The site on sporulation protein YabP poses a chemical problem: its strands and loops mix acidic side chains with greasy ones. A binder must cover the greasy groups without stranding the charges away from water. Here the binder is a nanobody, with residues numbered sequentially along each chain. All structures and binding outcomes below come from computation, not measurement.

Target: MDSTGGKTVEHDVTMRGRKVIEITGVKQVESFDSEEFLLETVMGFLSIRGQNLQMKNLDVDKGVVSIKGKVYDLVYVDEHGGDKAKGLFSKLFK

Starting nanobody, for which no reliable binding pose is predicted: DVQLVESGGGLVQAGGSLGLSCAASGTIFGIKNMGWYRQAPGKQREMVATSMSSDNLVYADSAKGRFTISRDNAKNTVYLQMNSLKPEDTAVYYCNYLVRLPGGGKEHYWGQGTQVTVSS

A model of the two together, with the target as the first chain:
């Protein structure tokens, strides 16, 4: 239901065959490589880890990112704000 | 430690072209990504193009069709060929390498930046 001045942005994650992930509602790609993507989304920061990850498509204006590769994890890390999530992400492993 | 040296920036008229290069030196255990970012006055730094491998090149929408990233792994050098330049391409361009560390981690290294100014 959109009622906030036409600025409704949906965040979806669609994974096909554990090989391709399409993510919507992406505000910024913070960092990425063949083993990890860190995305700022409208629903918080999302970490995607895997093997041989490739950015198949990036559409910043539409907020869509497509990733190809073998996915291991999808983890949301931000419940208290971006600064804490970025700090947690820079350490990656606890 | 890793040092990045950028070159190729300057002043160019709209419609013109510039080639940027960035060479990495120092102790390099492994390079995961080589890429280019830019920051215009009053704006946040944004990705322009990244080479995740020789066969996996990623471009921002603003760069597609006009910019070409390439890399020479033997020289640890990344290039950005910029064609059909527009005034909105005016920015400081930074190269960025994502480098593998011996302990299993990884780290982004940034160049000092090179100014690209596109006059109308």
């Amino acid at each position: 239901m959109d009622s906030t001045g036409g600025k409704t942005v949906e965040h979806d994650v669609t994974m096909r065959g554990r090989k391709v992930i399409e993510i919507t509602g992406v505000k910024q790609v913070e960092s990425f490589d063949s083993e990890e993507f860190l995305l700022e989304t409208v629903m918080g920061f999302l970490s995607i880890r895997g093997q041989n990850l490739q950015m198949k498509n990036l559409d910043v204006d539409k907020g869509v990112v497509s990733i190809k590769g073998k996915v291991y994890d999808l983890v949301y890390v931000d419940e208290h704000g971006g600064d804490k999530a970025k700090g947690l992400f820079s350490k990656l492993f606890k | 430690d890793v040092q990045l040296v950028e070159s190729g920036g300057g002043l160019v008229q709209a419609g013109g072209s510039l080639g940027l290069s960035c060479a990495a030196s120092g102790t390099i255990f492994g390079i995961k990504n080589m890429g280019w970012y830019r920051q215009a006055p009053g704006k946040q730094r944004e990705m322009v193009a990244t080479s995740m491998s020789s066969d996996n090149l990623v471009y921002a929408d603003s760069a597609k069709g006009r910019f070409t990233i390439s890399r020479d792994n033997a020289k640890n050098t990344v290039y950005l060929q910029m064609n059909s330049l527009k005034p909105e391409d005016t920015a400081v361009y930074y190269c960025n390498y994502l480098v593998r560390l011996p302990g299993g981690g990884k780290e982004h290294y940034w160049g000092q930046g090179t100014q690209v100014t596109v006059s109308s």

## Positions 56 and 98

Is the N56H, L98F mutant expected to keep, gain or lose binding? It is likely to lose some. The mutations put rings into CDR2 and CDR3, but neither parent nor mutant docks reliably, so contacts offer no explanation.

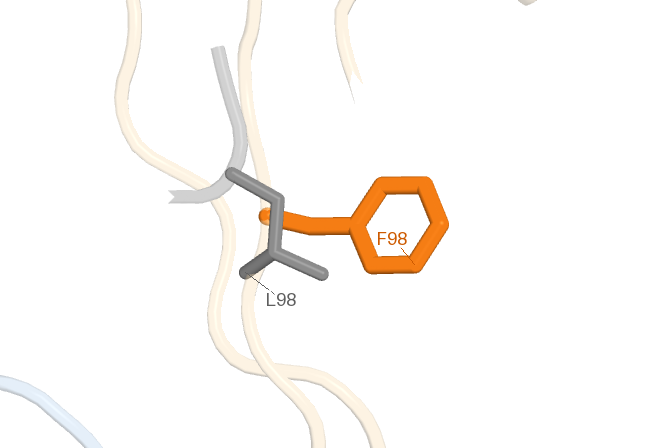
L98F, with the old binder overlaid on the new pose and no target residue close enough to draw; close-ups show old side chains gray, new ones orange and target residues blue. Dashes in these pictures mark polar contacts in a single prediction; the text goes by what most predictions agree on, which may be fewer bonds.

## Positions 33 and 59

Would N33H with Y59F bind less well than the running best? Yes, by prediction. A CDR1 amide becomes an imidazole and a CDR2 tyrosine loses its hydroxyl, with the pose still unsettled.

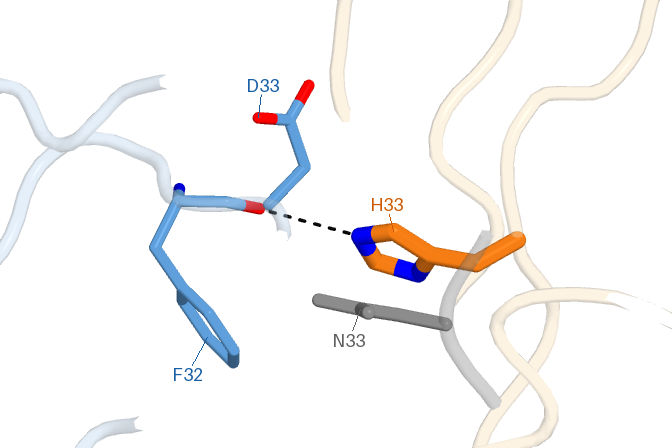
N33H with the target's Phe32 and Asp33.

## Positions 59 and 98

Does Y59L with L98R improve affinity? No, predicted affinity drops. Arginine might seem suited to an acidic site, but no dependable pose emerges to show it finding a partner.

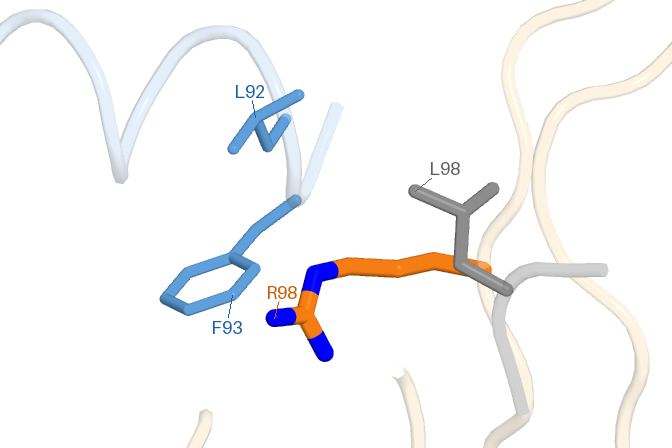
L98R with the target's Leu92 and Phe93, the old binder overlaid on the new pose.

## Positions 33, 58 and 98

Which way does affinity move with N33Y, V58I and L98F? Downward, in the model. All three CDRs gain bulk, yet the placement stays uncertain and no single mutation can be blamed.

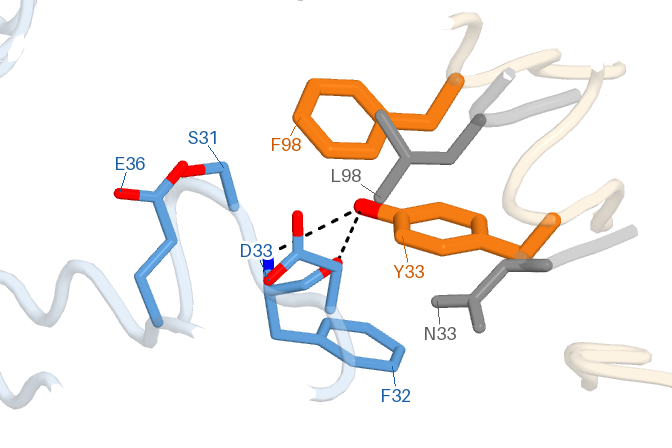
N33Y and L98F with the target's Ser31, Phe32, Asp33 and Glu36.

## Positions 56 and 59

Is N56L with Y59I enhancing, reducing or neutral for affinity? It is predicted to be reducing. Making CDR2 more aliphatic yields no credible pose, and the starting design remains the running best.

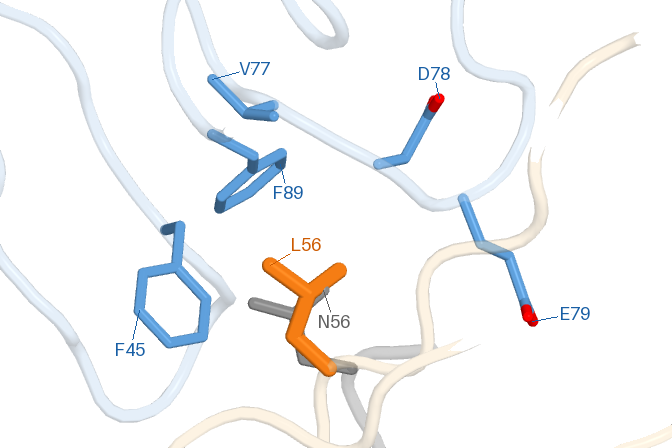
N56L with the target's Phe45, Val77, Asp78, Glu79 and Phe89, the old binder overlaid on the new pose.

## Position 30

What is expected of G30E? A gain in binding, so it is carried forward. The nanobody now has a defined pose, although its Glu30 makes no lasting target contact. Replacing flexible glycine may steady CDR1, but that is an inference.

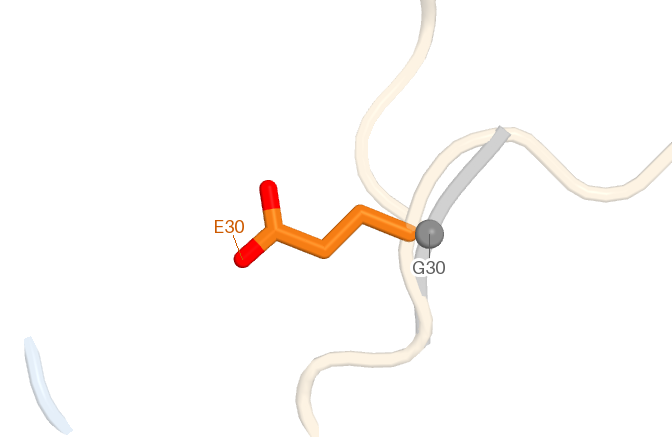
G30E, the old binder overlaid on the new pose, with no target residue near enough to draw.

## Position 98

Would L98Q bind less well than the running best? Yes, the model says so. Leu98 in CDR3 rests against the target's Asp33, whereas with glutamine the pose becomes uncertain. Nonpolar packing may matter here even beside an acid.

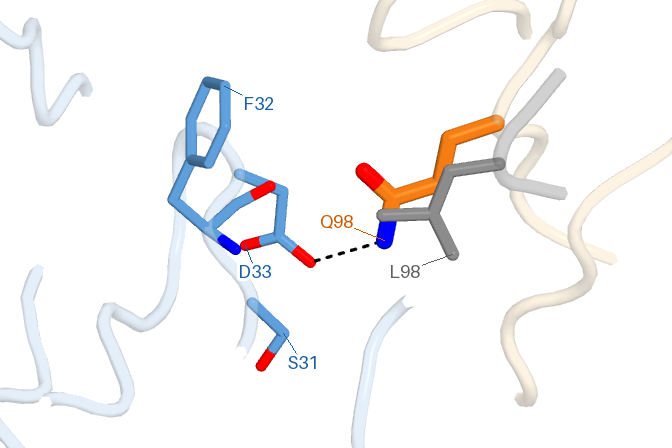
L98Q with the target's Ser31, Phe32 and Asp33.

## Position 58

Does V58Y improve affinity? No, predicted affinity falls sharply. Val58 in CDR2 touches the target's Met55, and the tyrosine mutant has no reliable pose. The larger ring may be hard to accommodate in this version of the nanobody.

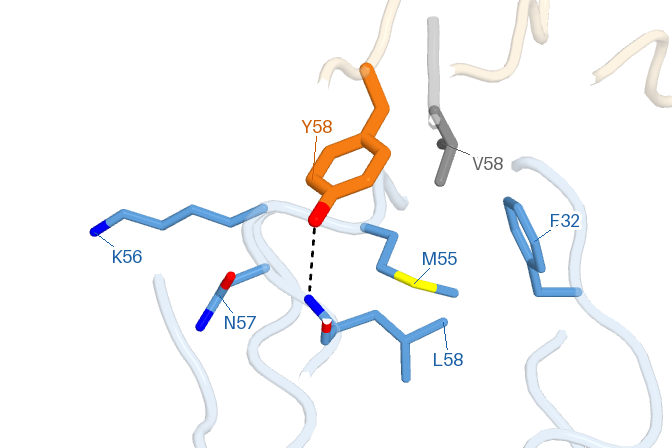
V58Y with the target's Phe32, Met55, Lys56, Asn57 and Leu58.

## Position 100

Where does R100H take affinity? Steeply downward, by prediction. Arg100 in CDR3 forms a salt bridge with the target's Glu35, and the mutant no longer docks convincingly. Histidine is shorter and mostly neutral, so it probably complements this acidic loop poorly.

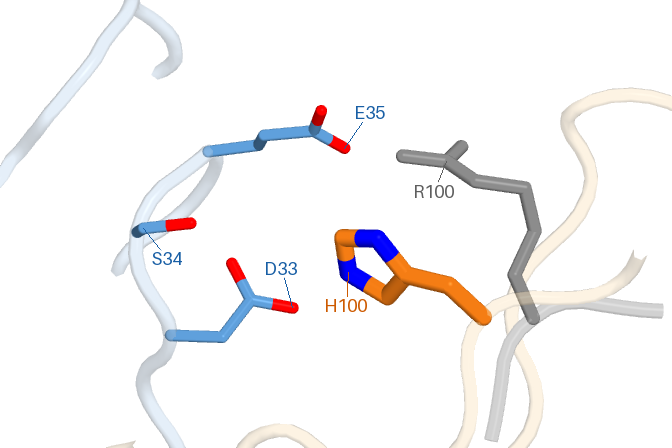
R100H with the target's Asp33, Ser34 and Glu35.

## Position 50

How should T50S be classed? As affinity-enhancing in the model, and it joins the running best. Both threonine and serine at this CDR2 position meet the target's Phe32. Elsewhere, the binder's Asn56 gains a hydrogen bond to the backbone of target Leu53. The binder's Asn33 stops touching target Asp33, and its Lys106 and Glu107 lose salt bridges to Glu35 and Lys91, respectively. Removing a methyl group may let CDR2 settle better, outweighing those losses.

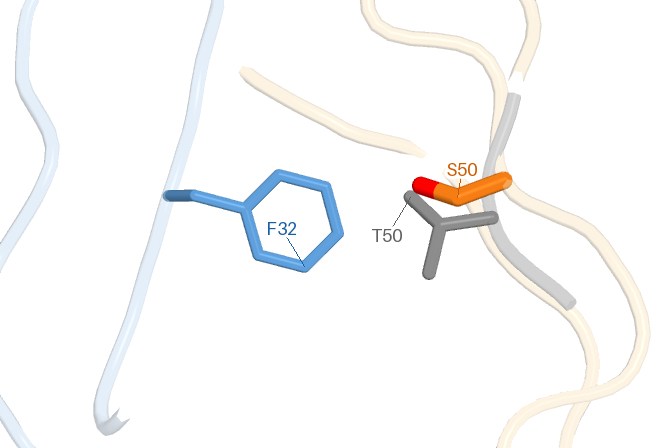
T50S with the target's Phe32.

## Positions 98 and 100

Is L98G with R100P likely to keep, gain or lose binding? It is likely to lose a great deal. Gone are the side chains that meet the target's Asp33 and Glu35, along with any trustworthy pose. Glycine and proline could also reshape CDR3.

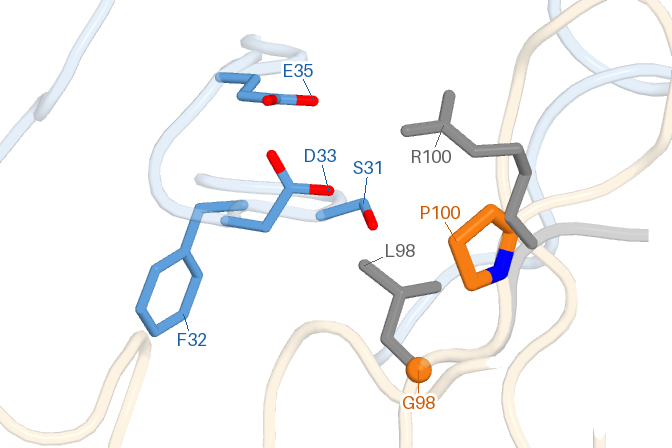
L98G and R100P, overlaid on the earlier pose, with the target's Ser31, Phe32, Asp33 and Glu35.

## Positions 52 and 58

Would M52V with V58Y bind less well than the running best? No, it is predicted to bind better, and both mutations are kept. The pose shifts, with Val52 in CDR2 retaining methionine's contacts to the target's Phe32, Asp33 and Ser34. Tyr58 reaches beyond Met55 to target Asn57 and Leu58, and the binder's framework Met47 now meets Met55 too.

V58Y alone fared badly before, so its effect seems to depend on its surroundings, which now include Ser50 and Val52.

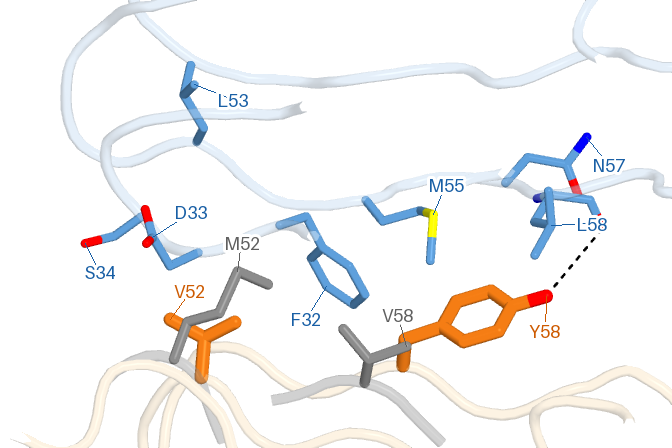
M52V and V58Y with the target's Phe32, Asp33, Ser34, Leu53, Met55, Asn57 and Leu58.

## Positions 56 and 108

Does N56D with H108L improve affinity? No, computed affinity drops heavily and the pose is lost. The binder's Asn56 hydrogen-bonds to the backbone of target Leu53 and touches Gln54. Its His108, in CDR3, bonds to the backbone of target Glu30 and lies against Ser31 and Leu92. Neither replacement side chain normally donates a hydrogen bond, so either could be responsible.

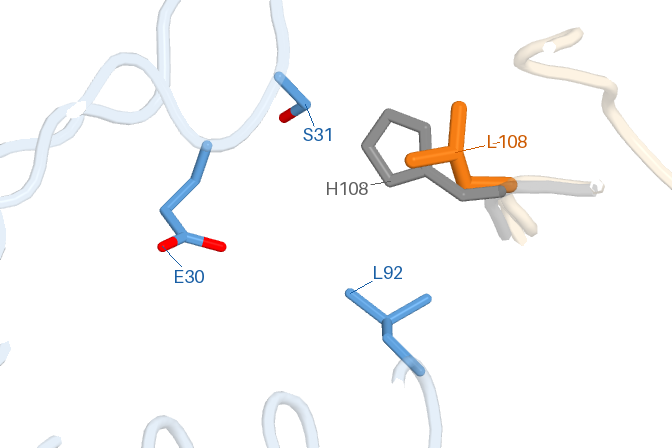
H108L, overlaid on the earlier pose, with the target's Glu30, Ser31 and Leu92.

## Positions 56, 98 and 100

Which direction does affinity take with N56D, L98P and R100N? Far downward, by prediction, with no dependable pose. The mutations disturb the residues that meet the target's Leu53 backbone, Ser31 and Glu35, respectively. They also make the binder more negative against an acidic site, though their separate effects are unknown.

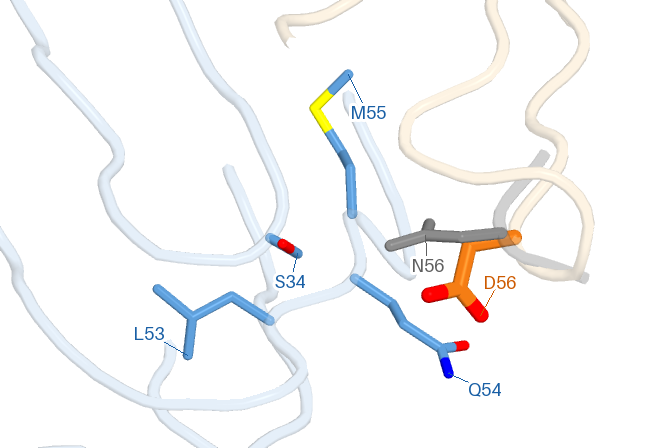
N56D, overlaid on the earlier pose, with the target's Ser34, Leu53, Gln54 and Met55.

## Positions 52, 100 and 103

Is the V52M, R100K, G103S mutant enhancing, reducing or neutral? Enhancing, in the model, and it becomes the running best. The pose shifts, moving the binder's Met47 from target Met55 to Leu58. Restored Met52 still covers Phe32, Asp33 and Ser34, so Tyr58 evidently does not require Val52.

Neither Lys100 nor Ser103 in CDR3 holds a steady contact, and the contacts do not single out a cause for the gain. Arginine's bridge to Glu35 is dispensable here, though lysine's positive charge may still help.

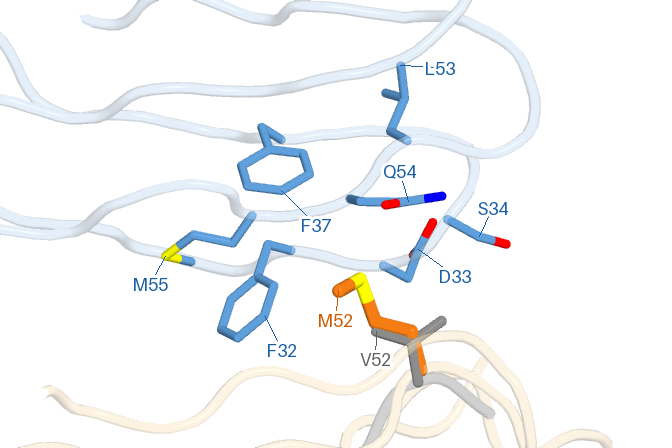
V52M with the target's Phe32, Asp33, Ser34, Phe37, Leu53, Gln54 and Met55.

## Positions 32 and 58

What is expected of K32Y with Y58Q? A large loss of binding, and the pose becomes unreliable. Lys32 in CDR1 touches the target's Asp33 and pairs with Glu35. Tyr58 covers target Met55 and Leu58 and hydrogen-bonds to the latter's backbone. Removing either the charge or the ring could account for the loss.

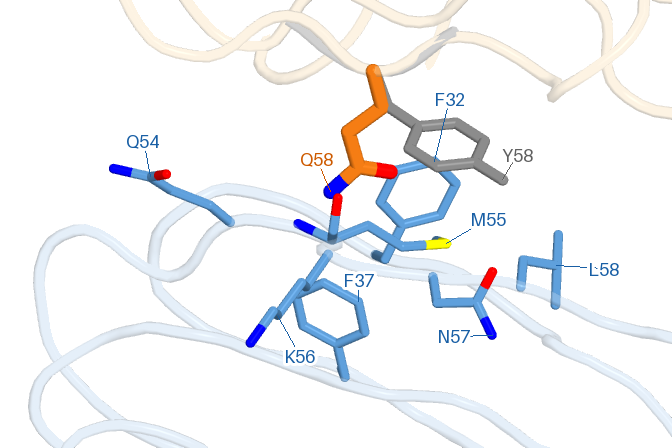
Y58Q, overlaid on the earlier pose, with the target's Phe32, Phe37 and Gln54 through Leu58.

## Position 52

Would M52Y bind less well than the running best? Yes, far less well by prediction. Tyr52 keeps the target's Phe32 and Asp33, trades Ser34 for Gln54, and hydrogen-bonds to the Met55 backbone. However, the binder's Asn56 loses its bond to Leu53, Tyr58 stops packing against target Leu58, and Met47 slips from Leu58 to Met55. The ring seems to win its own contacts at its neighbours' expense.

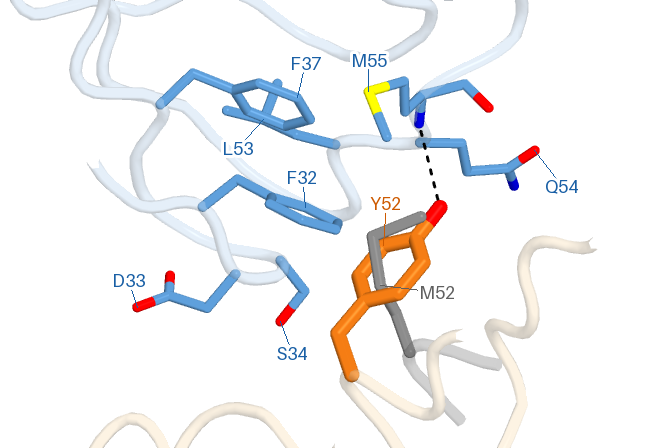
M52Y with the target's Phe32, Asp33, Ser34, Phe37, Leu53, Gln54 and Met55.

## What the predictions favor

The best design overall carries G30E, T50S, V58Y, R100K and G103S. It has a confidently modelled interface and is predicted to bind far better than the start.

Its sequence: DVQLVESGGGLVQAGGSLGLSCAASGTIFEIKNMGWYRQAPGKQREMVASSMSSDNLYYADSAKGRFTISRDNAKNTVYLQMNSLKPEDTAVYYCNYLVKLPSGGKEHYWGQGTQVTVSS

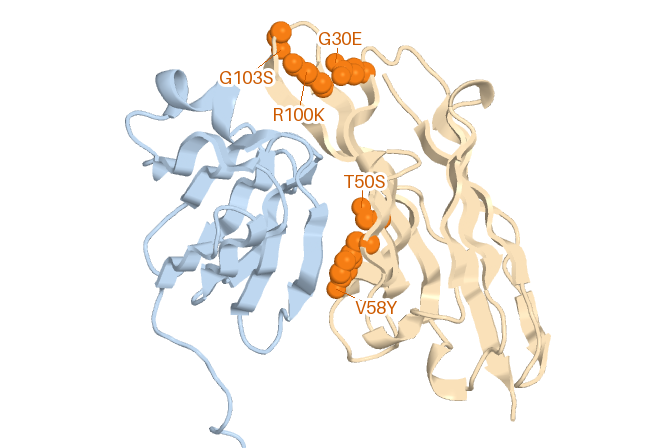
The final complex, target pale blue and binder pale orange, with side chains that differ from the start as orange spheres.

The predictions favor covering the target's Phe32 with Met47, a small Ser50 and an aliphatic residue at 52. In that setting, Tyr58 suits target Met55 and Leu58, while Leu98 rests against Ser31. The binder's Asn33, Asn56, Tyr58 and His108 supply hydrogen bonds to the target backbone at Phe32, Leu53, Leu58 and Glu30, respectively.

The target's acids favor positive partners: Lys32 for Glu35, and Lys106 for Asp33 and Glu36. Position 100 fares best with lysine or arginine, and CDR1 does better with glutamate than glycine at 30.

The clearest things to avoid are tyrosine at 52, glutamine at 98 and histidine at 100. Aspartate at 56 and glycine or proline in CDR3 also look unfavorable, although they appear only alongside other mutations.